# Single changes to a minibinder against a bacterial DNA polymerase beta-like protein region

Target, a bacterial DNA polymerase beta-like protein region: MDKNTVITAIIFFEKCLTDKGINISKIILFGSYANGTPDNESDVDLVIVSNDFDGKNIFERATLTKEAEILTIKKYLIPLDIITFSDKEFESQSINGEIIYDKTKKAA

Starting binder: MSAENRAEYEFQRAVRRFAERNREGASDERIERAVERVARRLRFDDSEYEQARAYFFAFADEMQ

Structure prediction before any mutation:
Amino acid sequence: MDKNTVITAIIFFEKCLTDKGINISKIILFGSYANGTPDNESDVDLVIVSNDFDGKNIFERATLTKEAEILTIKKYLIPLDIITFSDKEFESQSINGEIIYDKTKKAA
Amino acid sequence: MSAENRAEYEFQRAVRRFAERNREGASDERIERAVERVARRLRFDDSEYEQARAYFFAFADEMQ
């Protein structure tokens, strides 16, 4: 799968999330696609940052993203492996990846 | 990456890969065994197990 197709699928995924009322602060692509080293079995690895995850456990967070994940798999045949952070949790992270969506870049 | 983030990543990956391998459907028994395997590997307590089970069944059903 080429990276441009992966990025298109991620944008669709973000749209599905926002259509369901989830407020996304950032989506970050990491792993082999971000580093330019994907192989035939490479997963698409995403970090999703949202205040809607604050106070929620991994199962509650997975439930918030489930429909968007499934719609993306069905439309693009691209499965996503997801890690979530609240905005506060993300402030202490050092993620080596490519920002695909950033709600805050226009607010300044 | 935190231990909770590693568990999140591993759990999501297990659910997704099971659902992809079983798109034609899987018996409830097969789903139950898959839930038990991942919950044991990740050391989920009883509450986590129940939440994982509900998610696993929902994901597998919606993927069909």

All structures and binding outcomes described here are computational predictions, not measurements.

## F11I

With F11I, the design underperforms the starting binder in silico by a wide margin. Phe11, in the binder's first helix, lies against target Phe59. With isoleucine there, the binder cannot be placed reliably on the target, which suggests that a shorter, branched side chain cannot replace the aromatic ring.

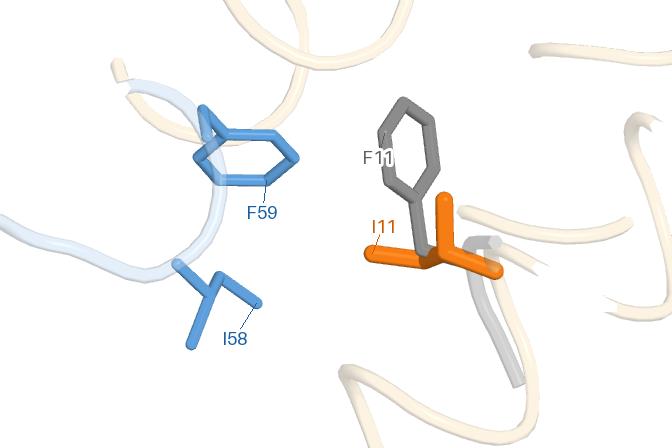
Close-up of F11I with target Ile58 and Phe59, showing the old side chain in gray, the new one in orange and target residues in blue. Dashes in these pictures mark polar contacts in a single prediction; the text goes by what most predictions agree on, which may be fewer bonds.

## A52S

A52S leaves predicted binding essentially unchanged. Alanine and serine at this position in the binder's third helix both touch target Phe59, and binder Gln12 gains a contact with target Ala62. The added hydroxyl appears to be tolerated without benefit, and Ala52 stays.

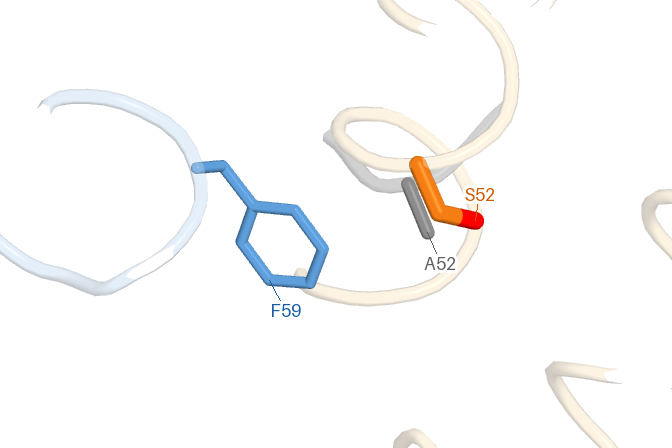
Close-up of A52S with target Phe59.

## E48D

The E48D design performs on a par with the starting binder in silico. Aspartate is one methylene shorter than glutamate, yet it preserves this third-helix contact with target Phe59. Exact length seems unimportant here, and the change is not kept.

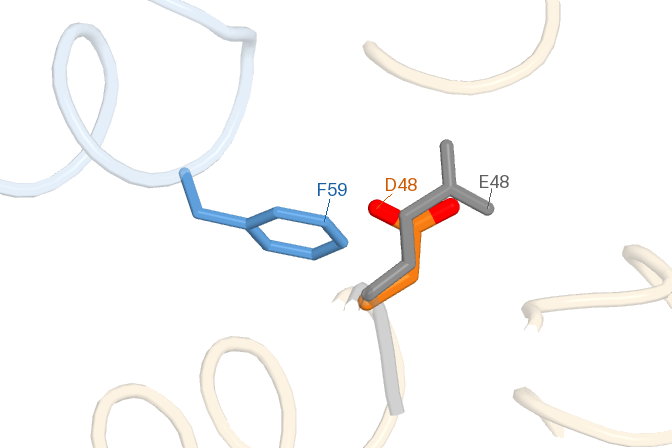
Close-up of E48D with target Phe59.

## M1F

Predicted binding is stronger with M1F. At the binder's N-terminus, Met1 contacts only target Ile83, whereas Phe1 also reaches target Phe30, Val47, Phe85 and Ile95. The broad, rigid ring probably covers this hydrophobic patch more fully than the flexible methionine. This becomes the best design so far, and Phe1 is carried forward.

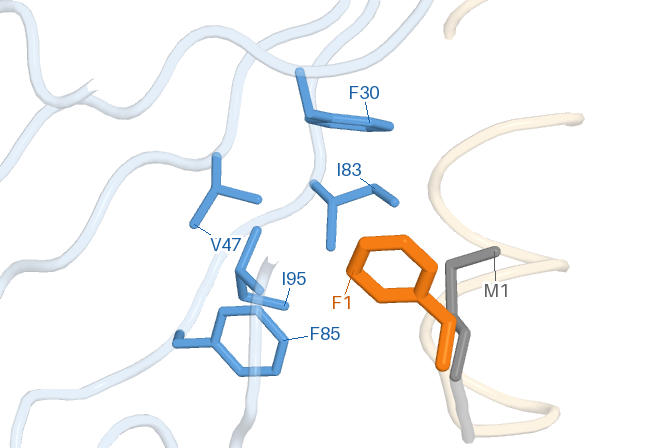
Close-up of M1F with target Phe30, Val47, Ile83, Phe85 and Ile95.

## R13K

R13K makes no appreciable difference in silico relative to the M1F design. Arg13, in the binder's first helix, forms a salt bridge with target Asp43 and touches target Asp81. Lysine keeps only the salt bridge, so positive charge may matter more than side-chain shape. Arg13 is retained.

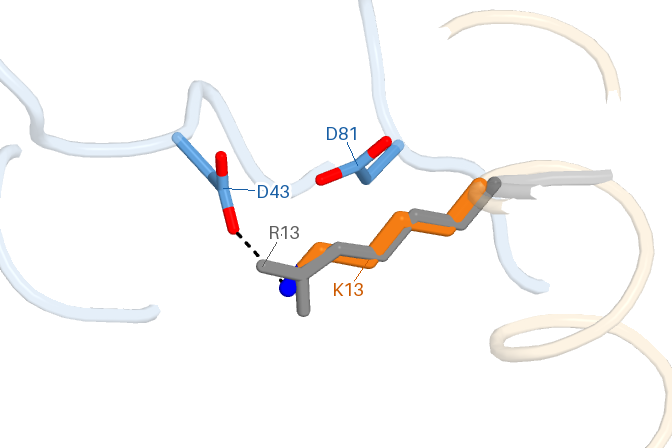
Close-up of R13K with target Asp43 and Asp81.

## Q51R

With Q51R, predicted binding is weaker than for the best design so far. Gln51, in the binder's third helix, hydrogen bonds to target Asn57 and rests against target Phe59. Arginine keeps the Phe59 contact but trades the hydrogen bond for a salt bridge with target Glu60. The new charge pair apparently does not make up for the lost amide interaction, and Gln51 stays.

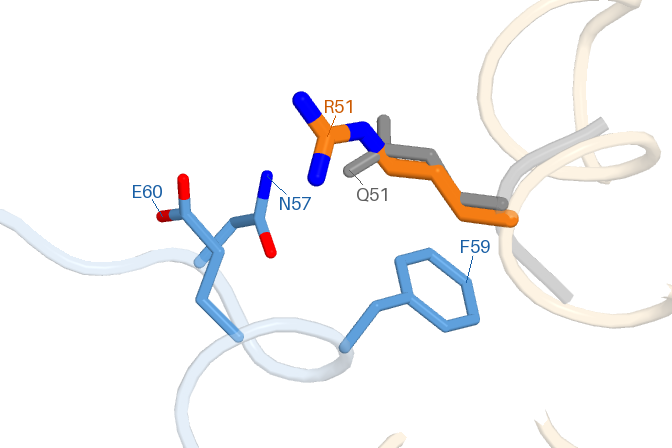
Close-up of Q51R with target Asn57, Phe59 and Glu60.

## E8L

The E8L design falls far behind the best design so far in silico. Glu8, in the binder's first helix, touches target Ile58, Ile83 and Thr84, and hydrogen bonds to Thr84, including its backbone. Leucine cannot form these bonds and instead contacts target Ile58, Arg61 and Ala62.

Elsewhere, binder Asn5 gains a hydrogen bond to the target's Thr84 backbone but leaves Ile83, and binder Gln12 bonds to target Thr65 and Glu69. Binder Phe1 loses target Phe30 and Val47. These shifts suggest that Glu8 holds the helix in position, and it is retained.

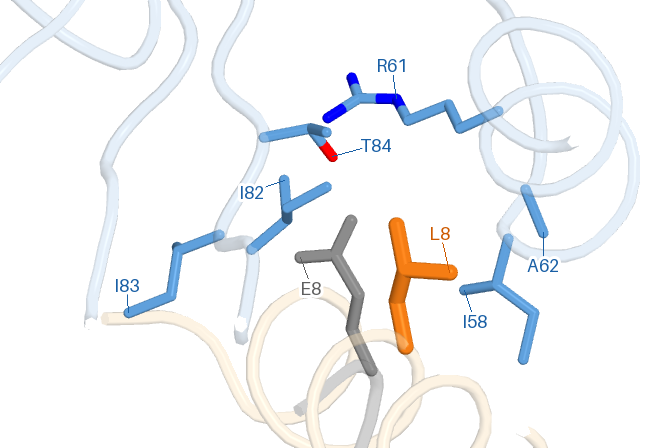
Close-up of E8L with target Ile58, Arg61, Ala62, Ile82, Ile83 and Thr84.

## E20V

Predicted binding holds steady with E20V. Glu20, in the binder's first helix, only grazes target Pro79, while valine settles against both Pro79 and Ile73. Among other shifts, binder Phe59 gains target Ile73, and binder Arg16 gains target Glu69 but loses its salt bridge with target Asp81. Gains and losses may cancel, and the change is not adopted.

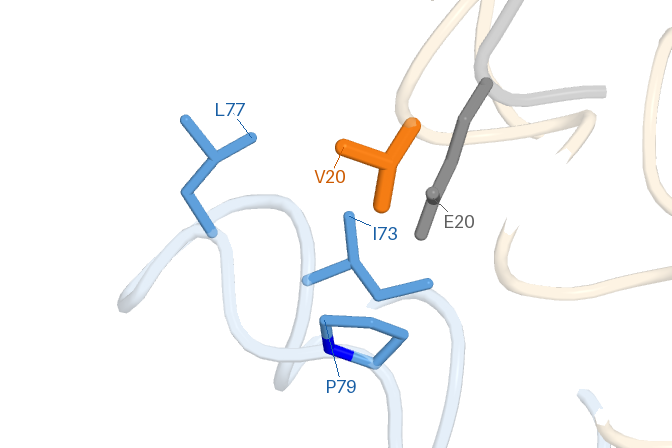
Close-up of E20V with target Ile73, Leu77 and Pro79.

## Y55T

Y55T gives much weaker predicted binding than the best design so far. Tyr55, in the binder's third helix, lies along target Ala62, Thr63 and Lys66. Threonine makes only glancing contact with target Phe59, Ala62 and Thr63, and is probably too short to cover this helical surface. The binder's first helix also rearranges its contacts: Phe1 loses target Val47, Glu4 loses target Ile58, and Arg16 loses its salt bridge with target Asp81. Tyr55 stays.

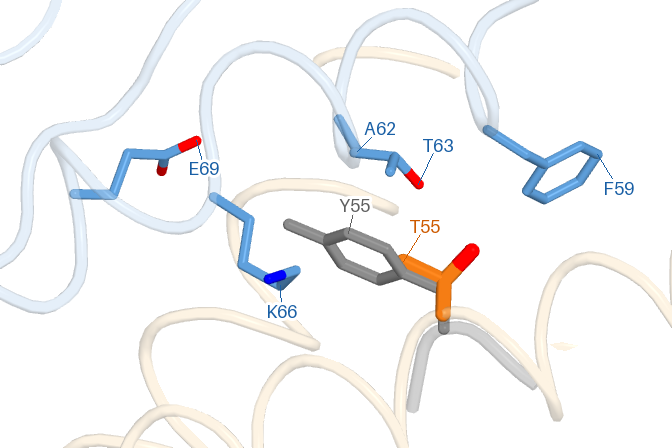
Close-up of Y55T with target Phe59, Ala62, Thr63, Lys66 and Glu69.

## E50R

In silico, the E50R design is comparable to the best design so far. Neither side chain at this third-helix position keeps a stable contact with the target, which likely explains why reversing the charge matters so little. The change is set aside.

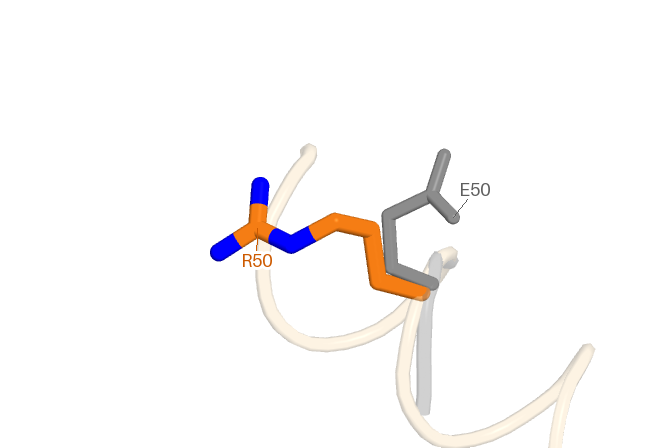
Close-up of E50R, with no target residue near enough to be drawn.

## Y55W

The Y55W design markedly underperforms the best design so far in silico. Tryptophan keeps the tyrosine's contacts with target Ala62, Thr63 and Lys66 and adds a hydrogen bond to the Ala62 backbone, so local contacts do not explain the result. Farther away, binder Phe1 loses target Val47 and binder Met63 loses target Ile73, perhaps because the larger ring displaces the binder. Together with Y55T, this points to a narrow preference in size and shape, and Tyr55 is kept.

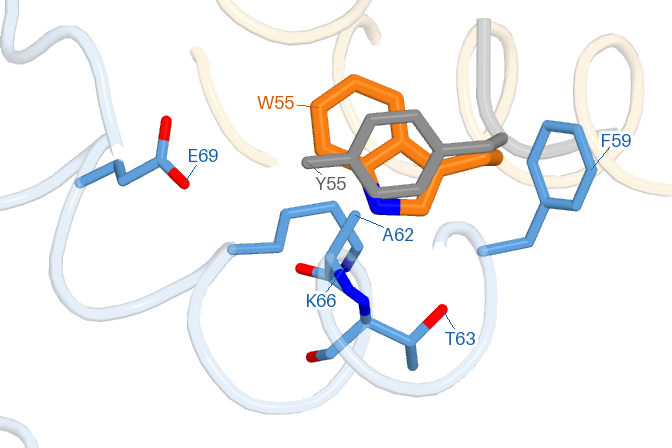
Close-up of Y55W with target Phe59, Ala62, Thr63, Lys66 and Glu69.

## F11A

Predicted binding is far weaker with F11A than for the best design so far. Alanine removes the ring that meets target Phe59 and, as with isoleucine, no dependable bound arrangement emerges. The ring may be needed for that contact, for the binder's own fold, or both. Phe11 remains.

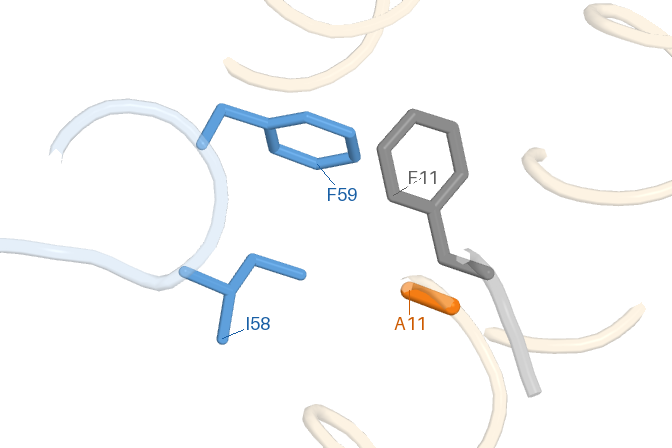
Close-up of F11A with target Ile58 and Phe59.

## E8M

E8M sharply weakens predicted binding relative to the best design so far. Methionine touches target Ile58 and Ala62 but gives up the glutamate's contact with Ile83 and its hydrogen bonds to Thr84. Binder Gln12 gains a hydrogen bond to target Glu69, while binder Phe1 and Asn5 lose target Val47 and Phe85, respectively. Since branched and unbranched nonpolar replacements both fare poorly, the polar anchor is probably what matters. Glu8 stays.

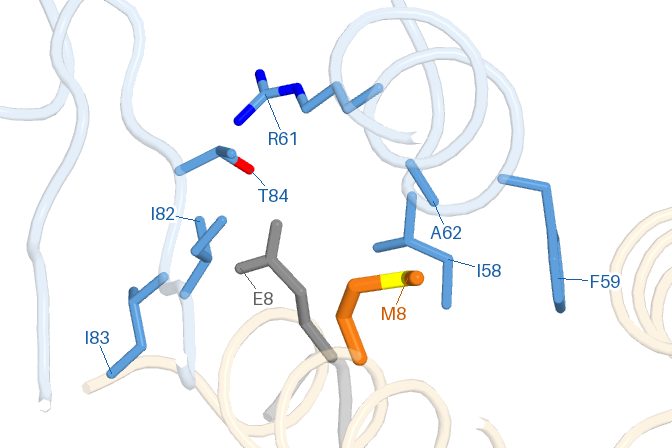
Close-up of E8M with target Ile58, Phe59, Arg61, Ala62, Ile82, Ile83 and Thr84.

## F44M

The F44M design underperforms the best design so far in silico. Phe44, in the loop before the binder's third helix, touches target Phe59, and so does methionine. The contacts alone do not account for the drop, although a flat ring may fit an aromatic partner better than a flexible chain does. Phe44 is retained.

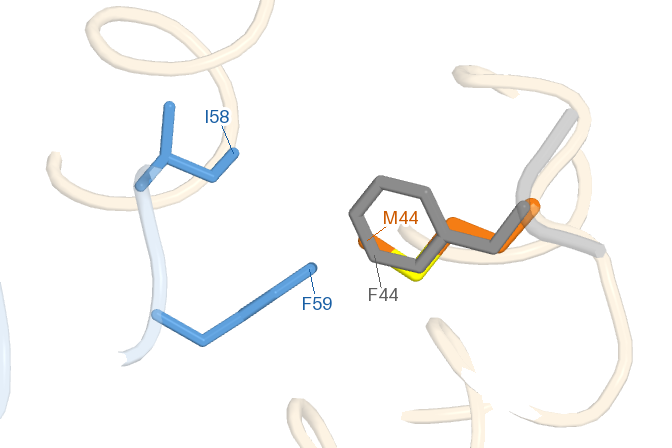
Close-up of F44M with target Ile58 and Phe59.

## Q12L

With Q12L, the design outperforms the best design so far in silico. Gln12, in the binder's first helix, touches target Ala62, whereas leucine contacts Ile82 on a target strand. Burying a nonpolar side chain against isoleucine is plausibly more favorable than placing a polar amide in this space. Leu12 is carried forward alongside Phe1.

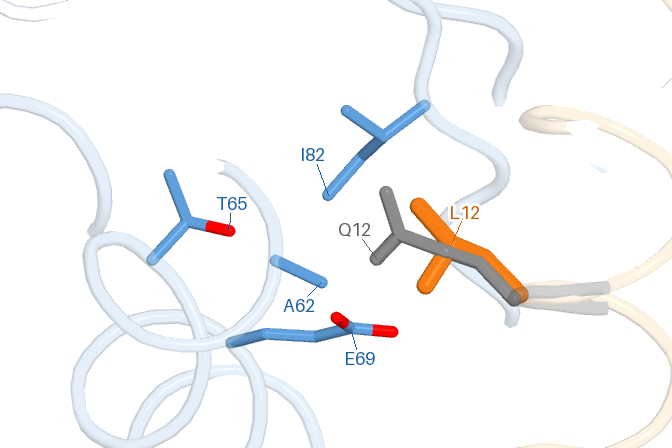
Close-up of Q12L with target Ala62, Thr65, Glu69 and Ile82.

## A7T

A7T has no clear effect on predicted binding relative to the M1F+Q12L design. Alanine and threonine at this first-helix position both just brush target Ile58, so the added bulk seems to go unused. Ala7 stays.

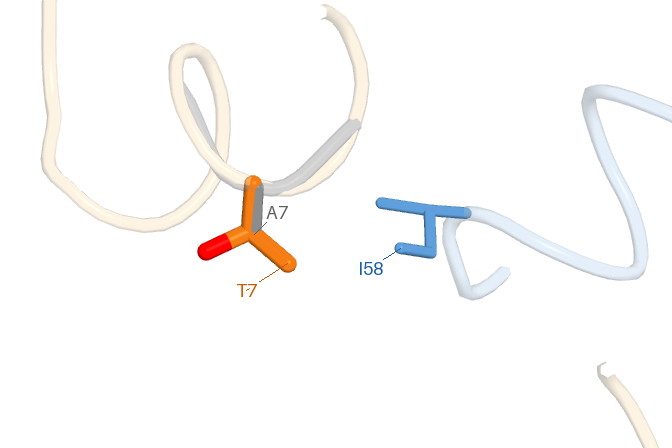
Close-up of A7T with target Ile58.

## The resulting design

The best design overall is M1F+Q12L. Its interface is modelled with confidence, and its predicted binding is much stronger than that of the starting binder.

Final binder: FSAENRAEYEFLRAVRRFAERNREGASDERIERAVERVARRLRFDDSEYEQARAYFFAFADEMQ

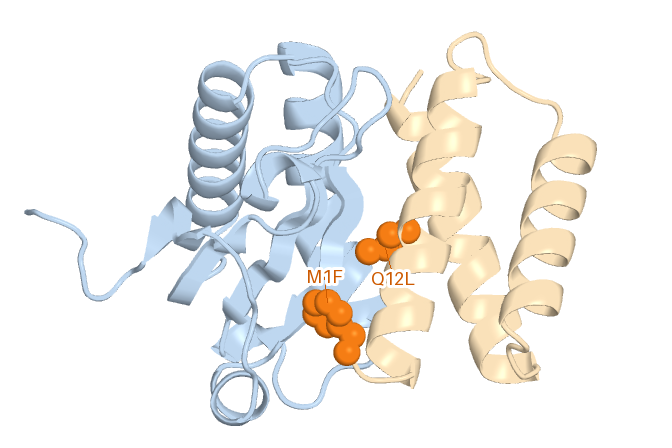
The whole final complex, with the target in pale blue, the binder in pale orange and the side chains changed by M1F+Q12L as orange spheres.

## What the predictions favor for this target

The predictions favor nonpolar side chains at binder positions 1 and 12: phenylalanine on the patch formed by target Phe30, Val47, Ile83, Phe85 and Ile95, and leucine against target Ile82. They also favor aromatic rings at binder positions 11 and 44 beside target Phe59, and tyrosine at position 55 along target Ala62, Thr63 and Lys66.

The preferred polar anchors are binder Glu8, bonded to target Thr84, and binder Gln51, bonded to target Asn57. Binder Arg13, Arg16 and Arg17 meet the acidic patch of target Asp43 and Asp81, although only position 13 is varied, and it also accepts lysine. Binder positions 7, 20, 48, 50 and 52 tolerate the changes tried without gain.

The predictions argue against making binder position 8 nonpolar, removing the rings at 11 or 44, shrinking or enlarging Tyr55, or exchanging Gln51 for arginine. An extra salt bridge or hydrogen bond does not by itself strengthen predicted binding, particularly when existing contacts are lost with it.